# Side-chain replacements in a nanobody against an Okeania IPT/TIG domain-containing protein

The target is an IPT/TIG domain-containing protein from unclassified Okeania.

Target sequence: MMIKYQNKCILSVKKADNLMNVYLNADSGEANGTLFGYSTNGLGAAPPNATVDLVPALQGVGGSGKLSIIGANFSGGGSMEVEIVTDGTSHQVVNENLGVFTSKMWSVDIQKN

Starting nanobody, numbered sequentially rather than by an antibody scheme: QVKLEESGGGLVQAGGSLRLSCAASGRTLNFAQDGWFRQTPGKERELVAAIFRIGGATHYADSVKGRFTISRDNAKSTVYLQMNSLKPEDTAVYYCAAKGLGSPGHYWGPGTQVTVSS

The two are predicted to dock like this:
């Protein structure tokens, strides 16, 4: 999936059961650190309802990169839902349930106009 | 080819401890999580504990929380299950498992018997 943005690029994690980590890799292959991390197995963990402004991280890698979204379900329903909001557009990039003891990676190419 | 092999099972009295090990060999680069399952005759395998390789987040079945600890030694490609305060209901065959990113299947070891006597 390719998403283009001009001024606004926001990660919106609606569901991450049990775990989700999000990373940004530059087109050169260099990785930034974790942009978002969540696990329900931690003491005091809240349900995900988080937004992360991606523009600062994208600027750090030249404006374009590959977003890697890793989800894992240990047990239970395994619902995963992620949107990316750009200039006037919301893109659903993850909407599925993972099975028990299952992990998946979704990749999103993000490009500045 | 990936191979998982458990060790450390055996007979132990209630209240005792055991440490299970799971050694992985072969191509393990794409594994995302490791886990321990257990099975008693006539029941399906149940997840006991799991660990996510990136960041080390852990998960436990309610029946073992506070008594069991999963850990991983990345340098040795080995996953451990420390089982403390063992109860007769912990008696089962314990299976090591792994799941990769982008892989459709799960990997399983052959299992090791744990027997807890009263």
């Amino acid at each position: 999936m390719m998403i283009k943005y001009q001024n606004k690029c926001i990660l919106s994690v609606k569901k991450a059961d049990n775990l989700m980590n999000v990373y940004l890799n530059a087109d050169s292959g260099e990785a930034n650190g974790t942009l978002f991390g969540y696990s329900t197995n931690g003491l005091g963990a809240a349900p995900p309802n988080a937004t992360v402004d991606l523009v600062p991280a994208l600027q750090g890698v030249g404006g374009s990169g590959k977003l890697s979204i890793i989800g894992a379900n240990f047990s239970g329903g395994g619902s995963m839902e992620v949107e990316i909001v750009t200039d006037g557009t919301s893109h659903q990039v993850v909407n599925e349930n993972l099975g028990v003891f299952t992990s998946k990676m979704w990749s999103v190419d993000i490009q500045k106009n | 080819q990936v191979k998982l092999e458990e060790s450390g099972g055996g007979l132990v009295q209630a209240g005792g401890s055991l440490r299970l090990s799971c050694a992985a060999s072969g191509r393990t680069l794409n594994f995302a999580q490791d886990g321990w399952f257990r099975q008693t005759p006539g029941k399906e395998r149940e997840l006991v504990a799991a660990i996510f390789r990136i960041g080390g987040a852990t998960h436990y079945a309610d029946s073992v929380k506070g008594r069991f600890t999963i850990s991983r030694d990345n340098a040795k490609s080995t996953v451990y299950l420390q089982m403390n305060s063992l109860k007769p209901e912990d008696t089962a065959v314990y299976y090591c498992a792994a799941k990769g990113l982008g892989s459709p299947g799960h990997y399983w070891g052959p299992g090791t018997q744990v027997t807890v006597s009263s």

All structures and outcomes here are computed predictions, not laboratory measurements.

## R53G + K99S

R53G + K99S is predicted to be neutral. Position 53 in CDR2 makes no stable contact with either side chain. In CDR3, K99 lies against target F101 and T102, whereas serine gives up T102, stays against F101 and hydrogen-bonds to its backbone, plausibly an even trade. The starting design remains the incumbent.

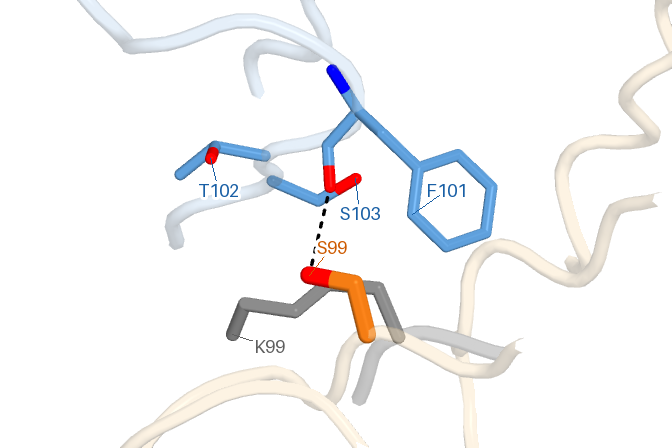
K99S beside target F101, T102 and S103, with the old side chain gray, the new one orange and target residues blue. Here and below, any dashes link polar atoms that lie close in one sampled model; the description keeps to bonds found in a majority of the models.

## F52L + A98Q + H106R

The F52L + A98Q + H106R variant ranks lower and is dropped. In the incumbent, F52 in CDR2 covers a hydrophobic patch of target L19, A72 and F74. In CDR3, A98 grazes target F101, and H106 touches that residue and hydrogen-bonds to its backbone. The variant cannot be placed reliably, so its contacts offer no explanation.

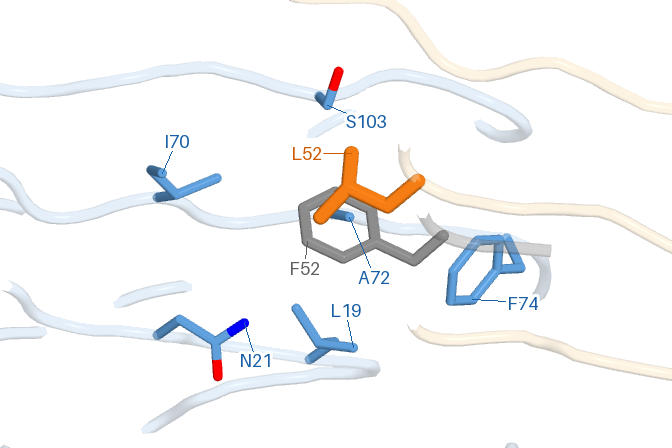
F52L among target L19, A72, F74 and their neighbours.

## F52N + I54K

F52N + I54K is predicted to be strongly deleterious and is discarded. Both replacements make CDR2 more polar, at the ring covering the hydrophobic patch and at an isoleucine that brushes target N21, Y23 and I70. Lost nonpolar contact is a plausible cause, though the variant's pose is too uncertain to show it.

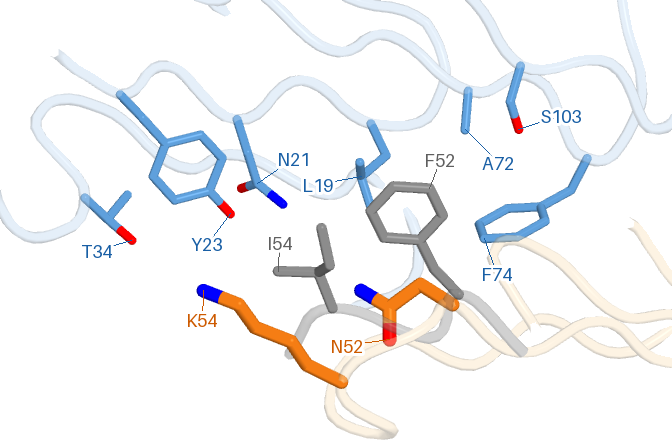
F52N + I54K, overlaid on the earlier design's pose, near target L19, Y23, A72 and F74.

## A50G + F52H

A50G + F52H ranks level with the incumbent, which stays. A50 in CDR2 sits against target F74 and F101, while glycine only skims F74. H52 keeps target L19 and A72, loses F74 and hydrogen-bonds to S103. Binder Q33 and L47 gain contacts, and binder L101 leaves target I70. Histidine's flat ring and new bond may help offset the lost packing.

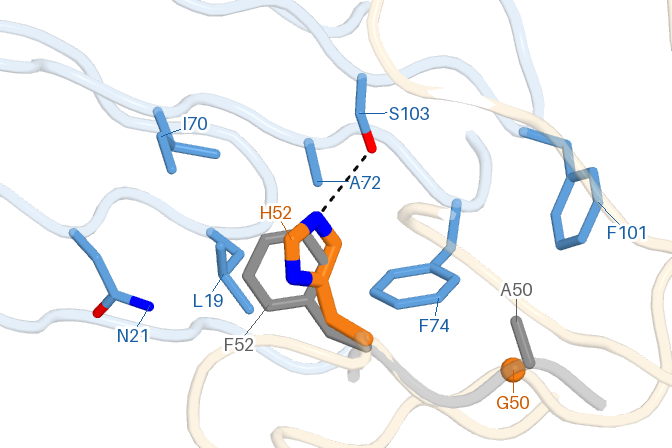
A50G + F52H near target L19, A72, F74, F101 and S103.

## F52R + A57V

With F52R + A57V, the nanobody is predicted to bind much worse, and neither replacement is kept. Arginine brings charge to the position covering the hydrophobic patch. Valine enlarges a CDR2 residue that lightly touches target L19, S39 and F74. Either could disturb the fit, but no dependable pose emerges.

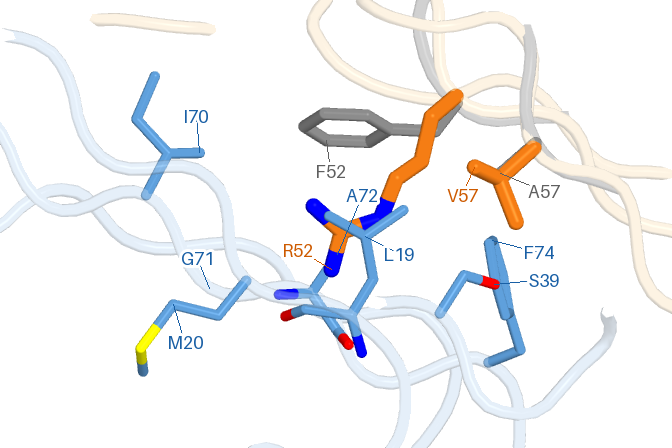
F52R + A57V, overlaid on the earlier design's pose, near target L19, S39, A72 and F74.

## Q33T + F52N

Q33T + F52N ranks far lower and is set aside. Q33 in CDR1 contacts target F74 and F101 and hydrogen-bonds to S103 and the T102 backbone. The variant's placement is uncertain. F52N has now appeared in two heavy losses, which casts suspicion on it without separating it from its partners.

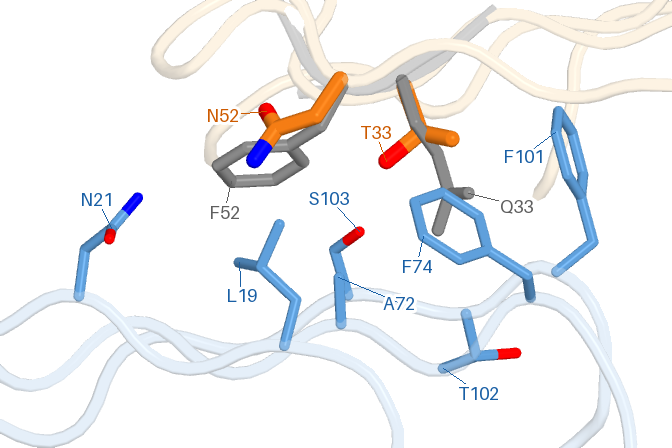
Q33T + F52N, overlaid on the earlier design's pose, near target L19, F74, F101 and S103.

## F52Y + A97T + K99T

F52Y + A97T + K99T is predicted to be strongly deleterious, leaving the incumbent unchanged. Tyrosine adds a hydroxyl to the ring on the hydrophobic patch, and the threonines put branched side chains at CDR3 positions that touch target F101. Crowding is conceivable at either site, but there is no trustworthy pose to check.

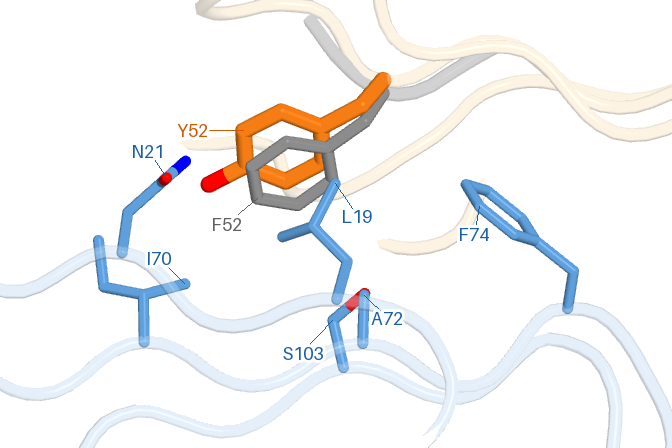
F52Y, overlaid on the earlier design's pose, near target L19, A72 and F74.

## G55T + G102N + H106K

G55T + G102N + H106K is predicted to be beneficial and becomes the incumbent. Neither glycine has a stable target contact. T55 in CDR2 now grazes target L19, N21 and Y23. N102 in CDR3 pairs backbone to backbone with target S103, rests against K104 and hydrogen-bonds to the M105 backbone. K106 stays against target F101 but loses histidine's backbone bond.

Elsewhere, binder I54 takes over target I70 from binder L101, binder K99 gains a hydrogen bond to target T102, and binder Q33 loses its bond to S103. Anchoring CDR3 along the target strand is an appealing explanation, although N102 is not tested alone.

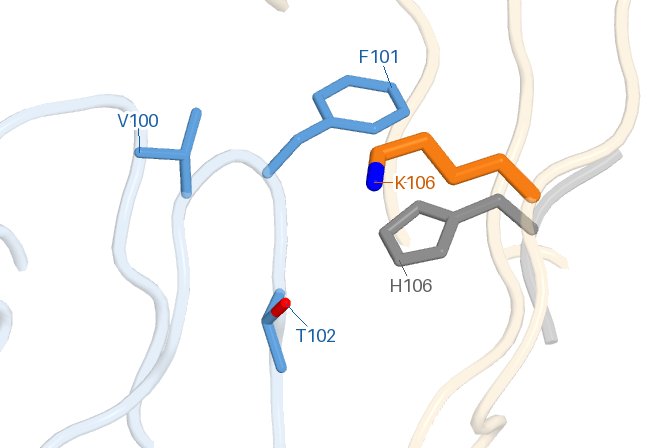
H106K beside target V100, F101 and T102.

## A97S + K106T

A97S + K106T is predicted to be neutral and is not carried forward. Both CDR3 positions still touch target F101, suggesting that small polar side chains are tolerated beside this ring. Binder Q33 loses target F74 and binder I54 loses I70, at no evident net cost.

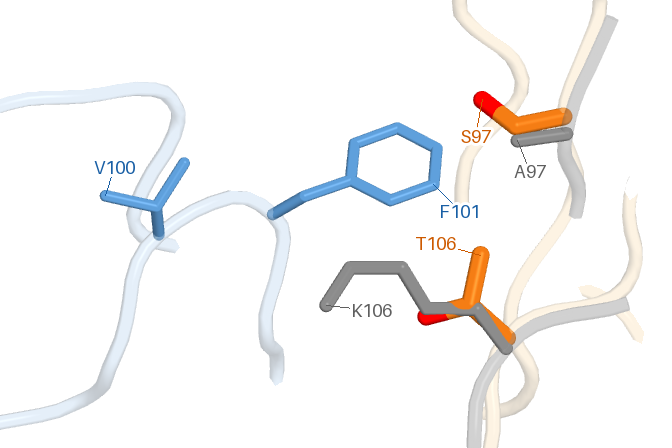
A97S + K106T beside target V100 and F101.

## Q33T + D34E

Q33T + D34E is predicted to bind better and takes over as the incumbent. In CDR1, T33 keeps target F74 and F101 but gives up glutamine's bond to the T102 backbone. E34, like aspartate, only brushes target F101. Framework L47 gains target F101 and binder F52 gains S103, so the shorter residue at 33 may let its neighbours settle closer. The result also points to F52N as the likelier liability in Q33T + F52N.

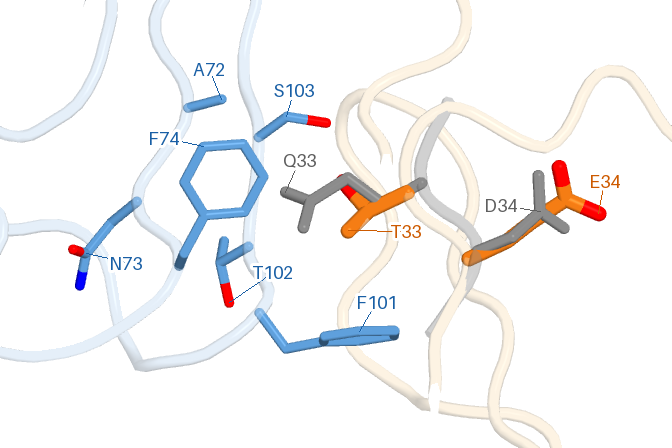
Q33T + D34E near target F74, F101, T102 and S103.

## F52W + K99R

F52W + K99R ranks lower and is not kept. F52 by now reaches target L19, I70, A72, F74 and S103, and tryptophan holds all but F74. R99 reproduces lysine's contacts with target F101 and T102, while binder H59 gains a bond to the target G42 backbone. The larger ring may fit the patch less well, though the lost F74 contact is an incomplete explanation, since H52 also lacks it in a neutral variant.

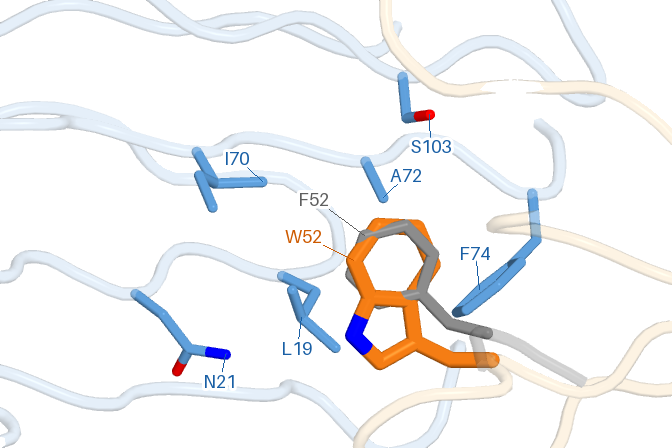
F52W among target L19, I70, A72, F74 and S103.

## H59Y + K99S

The H59Y + K99S variant ranks higher and is the new incumbent. In CDR2, H59 touches target G42 and F74 and hydrogen-bonds to S75, whereas tyrosine lies against F74 and S75 without that bond. S99 again trades target T102 for a bond to the F101 backbone, and binder K106 gains one to the target V100 backbone. These bonds may secure CDR3, but K99S was neutral alongside R53G, so any benefit could depend on context.

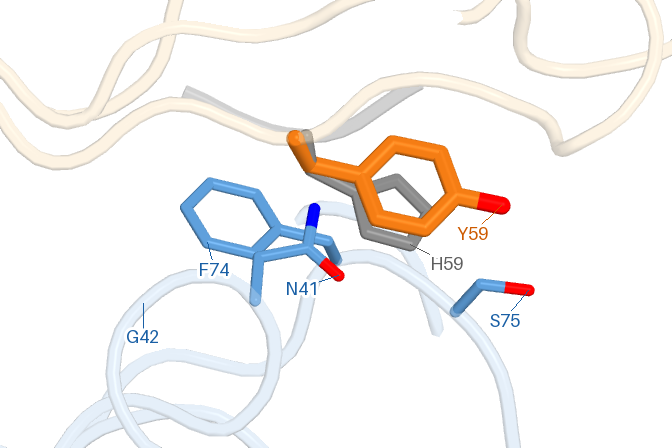
H59Y beside target N41, G42, F74 and S75.

## Y59R + L101Q

Y59R + L101Q is predicted to bind far worse, and the incumbent stands. R59 keeps target F74 and hydrogen-bonds to the T40 backbone, but loses S75. In CDR3, L101 spans target S103, K104 and M105, of which glutamine retains only K104. Binder I54 also loses target I70. The new bond apparently cannot repay the lost packing, and either replacement may be responsible.

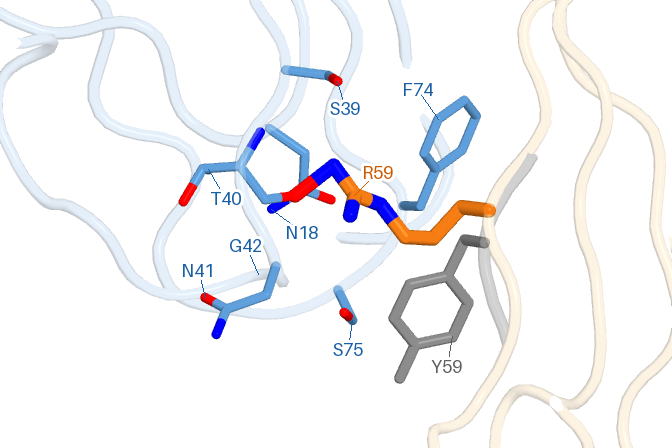
Y59R near target T40, F74 and S75.

## F52D + G100E

F52D + G100E is predicted to be deleterious and is dropped. Aspartate keeps only target L19 from the broad footprint of F52, while E100 in CDR3 skims target S103 just as glycine does. A short, charged side chain on a largely hydrophobic patch is the likelier cause.

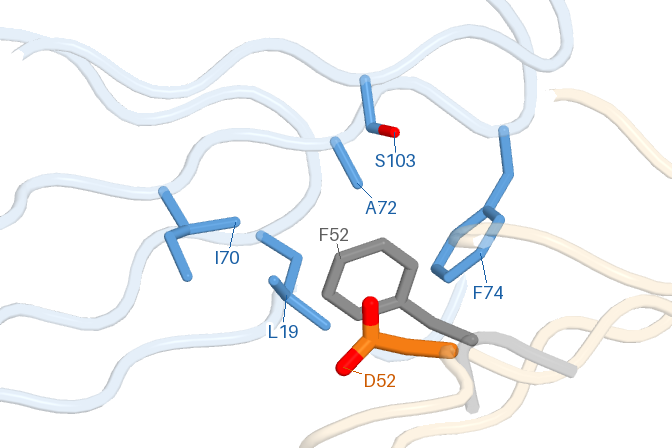
F52D among target L19, I70, A72, F74 and S103.

## G35F + F52L

G35F + F52L ranks far below the incumbent and is discarded. G35, at the end of CDR1, only grazes target F101, whereas phenylalanine presses against F74 and F101. L52 retains only target I70. Binder T33 and A50 lose target F101, and Y59 loses target S75. Meanwhile binder I54, T55 and A57 gain target Y23, N21 and L19, respectively. The added ring may wedge the interface into a poorer arrangement, with leucine covering less of the patch.

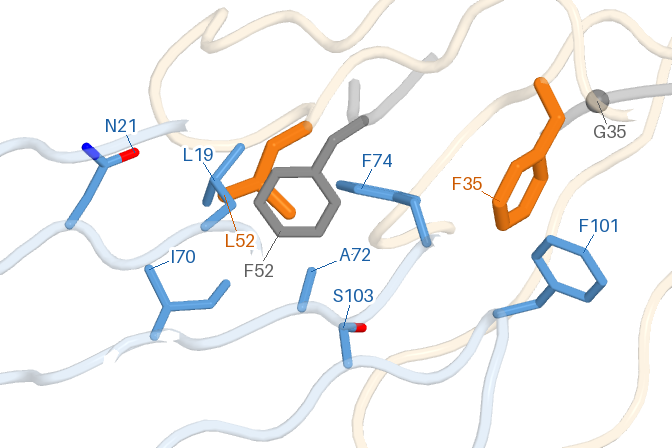
G35F + F52L near target L19, I70, F74 and F101.

## Y59H + G100F

Y59H + G100F is predicted to be beneficial, and both replacements are kept. The restored H59 contacts target F74 and regains its hydrogen bond to S75. F100 in CDR3 makes only glancing contact with target S103, as glycine does. It might stiffen the loop, but the contacts do not explain a benefit. Since histidine and tyrosine each appear in an improving pair, neither is established as better at 59.

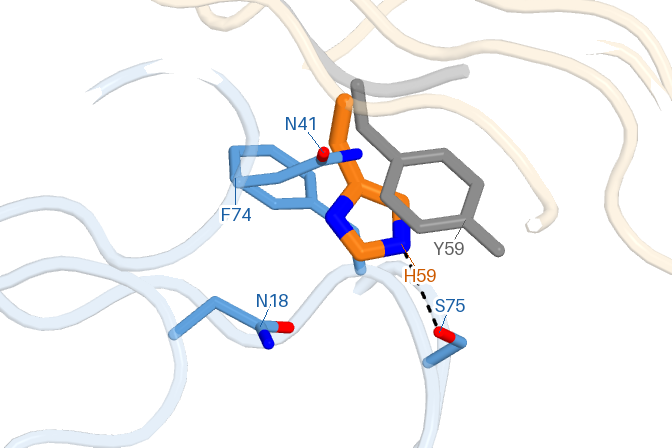
Y59H beside target N18, N41, F74 and S75.

## The final design and what the target wants

The best design overall carries Q33T + D34E + G55T + K99S + G100F + G102N + H106K. It ranks far above the start, and its interface is predicted with confidence.

Final sequence: QVKLEESGGGLVQAGGSLRLSCAASGRTLNFATEGWFRQTPGKERELVAAIFRITGATHYADSVKGRFTISRDNAKSTVYLQMNSLKPEDTAVYYCAASFLNSPGKYWGPGTQVTVSS

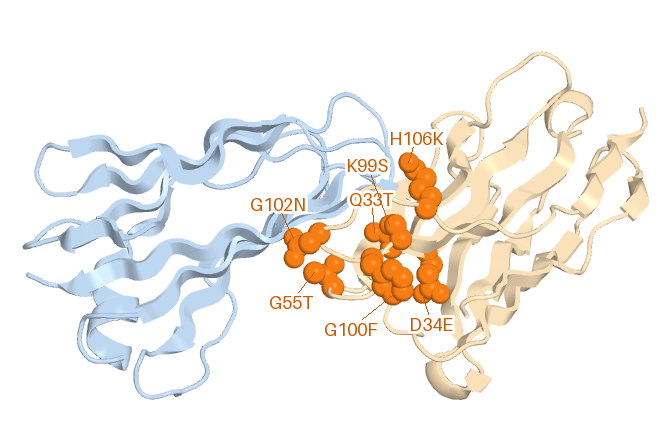
The final complex, with the target pale blue, the binder pale orange and side chains that differ from the start as orange spheres.

The predictions favor a binder that encloses target F74 and F101. Compact side chains at binder 33 and 50 touch both rings, as does framework L47, while F37 and a small residue at 97 add contact with F101. Keeping glycine at 35 appears safer than adding bulk. At 59, histidine or tyrosine suits target F74 and S75.

Phenylalanine is favored at binder 52, over target L19, I70, A72, F74 and S103. Only the histidine variant holds level. Those with leucine, asparagine, aspartate, arginine, tyrosine or tryptophan rank lower, though always alongside other replacements.

In CDR3, the predictions favor hydrogen bonds to the target backbone: S99 to F101, N102 to S103 and M105, and K106 to V100. They also favor keeping leucine at binder 101 against the target strand. The combination Y59R + L101Q is best avoided, as is trading away nonpolar packing broadly for polar or charged side chains.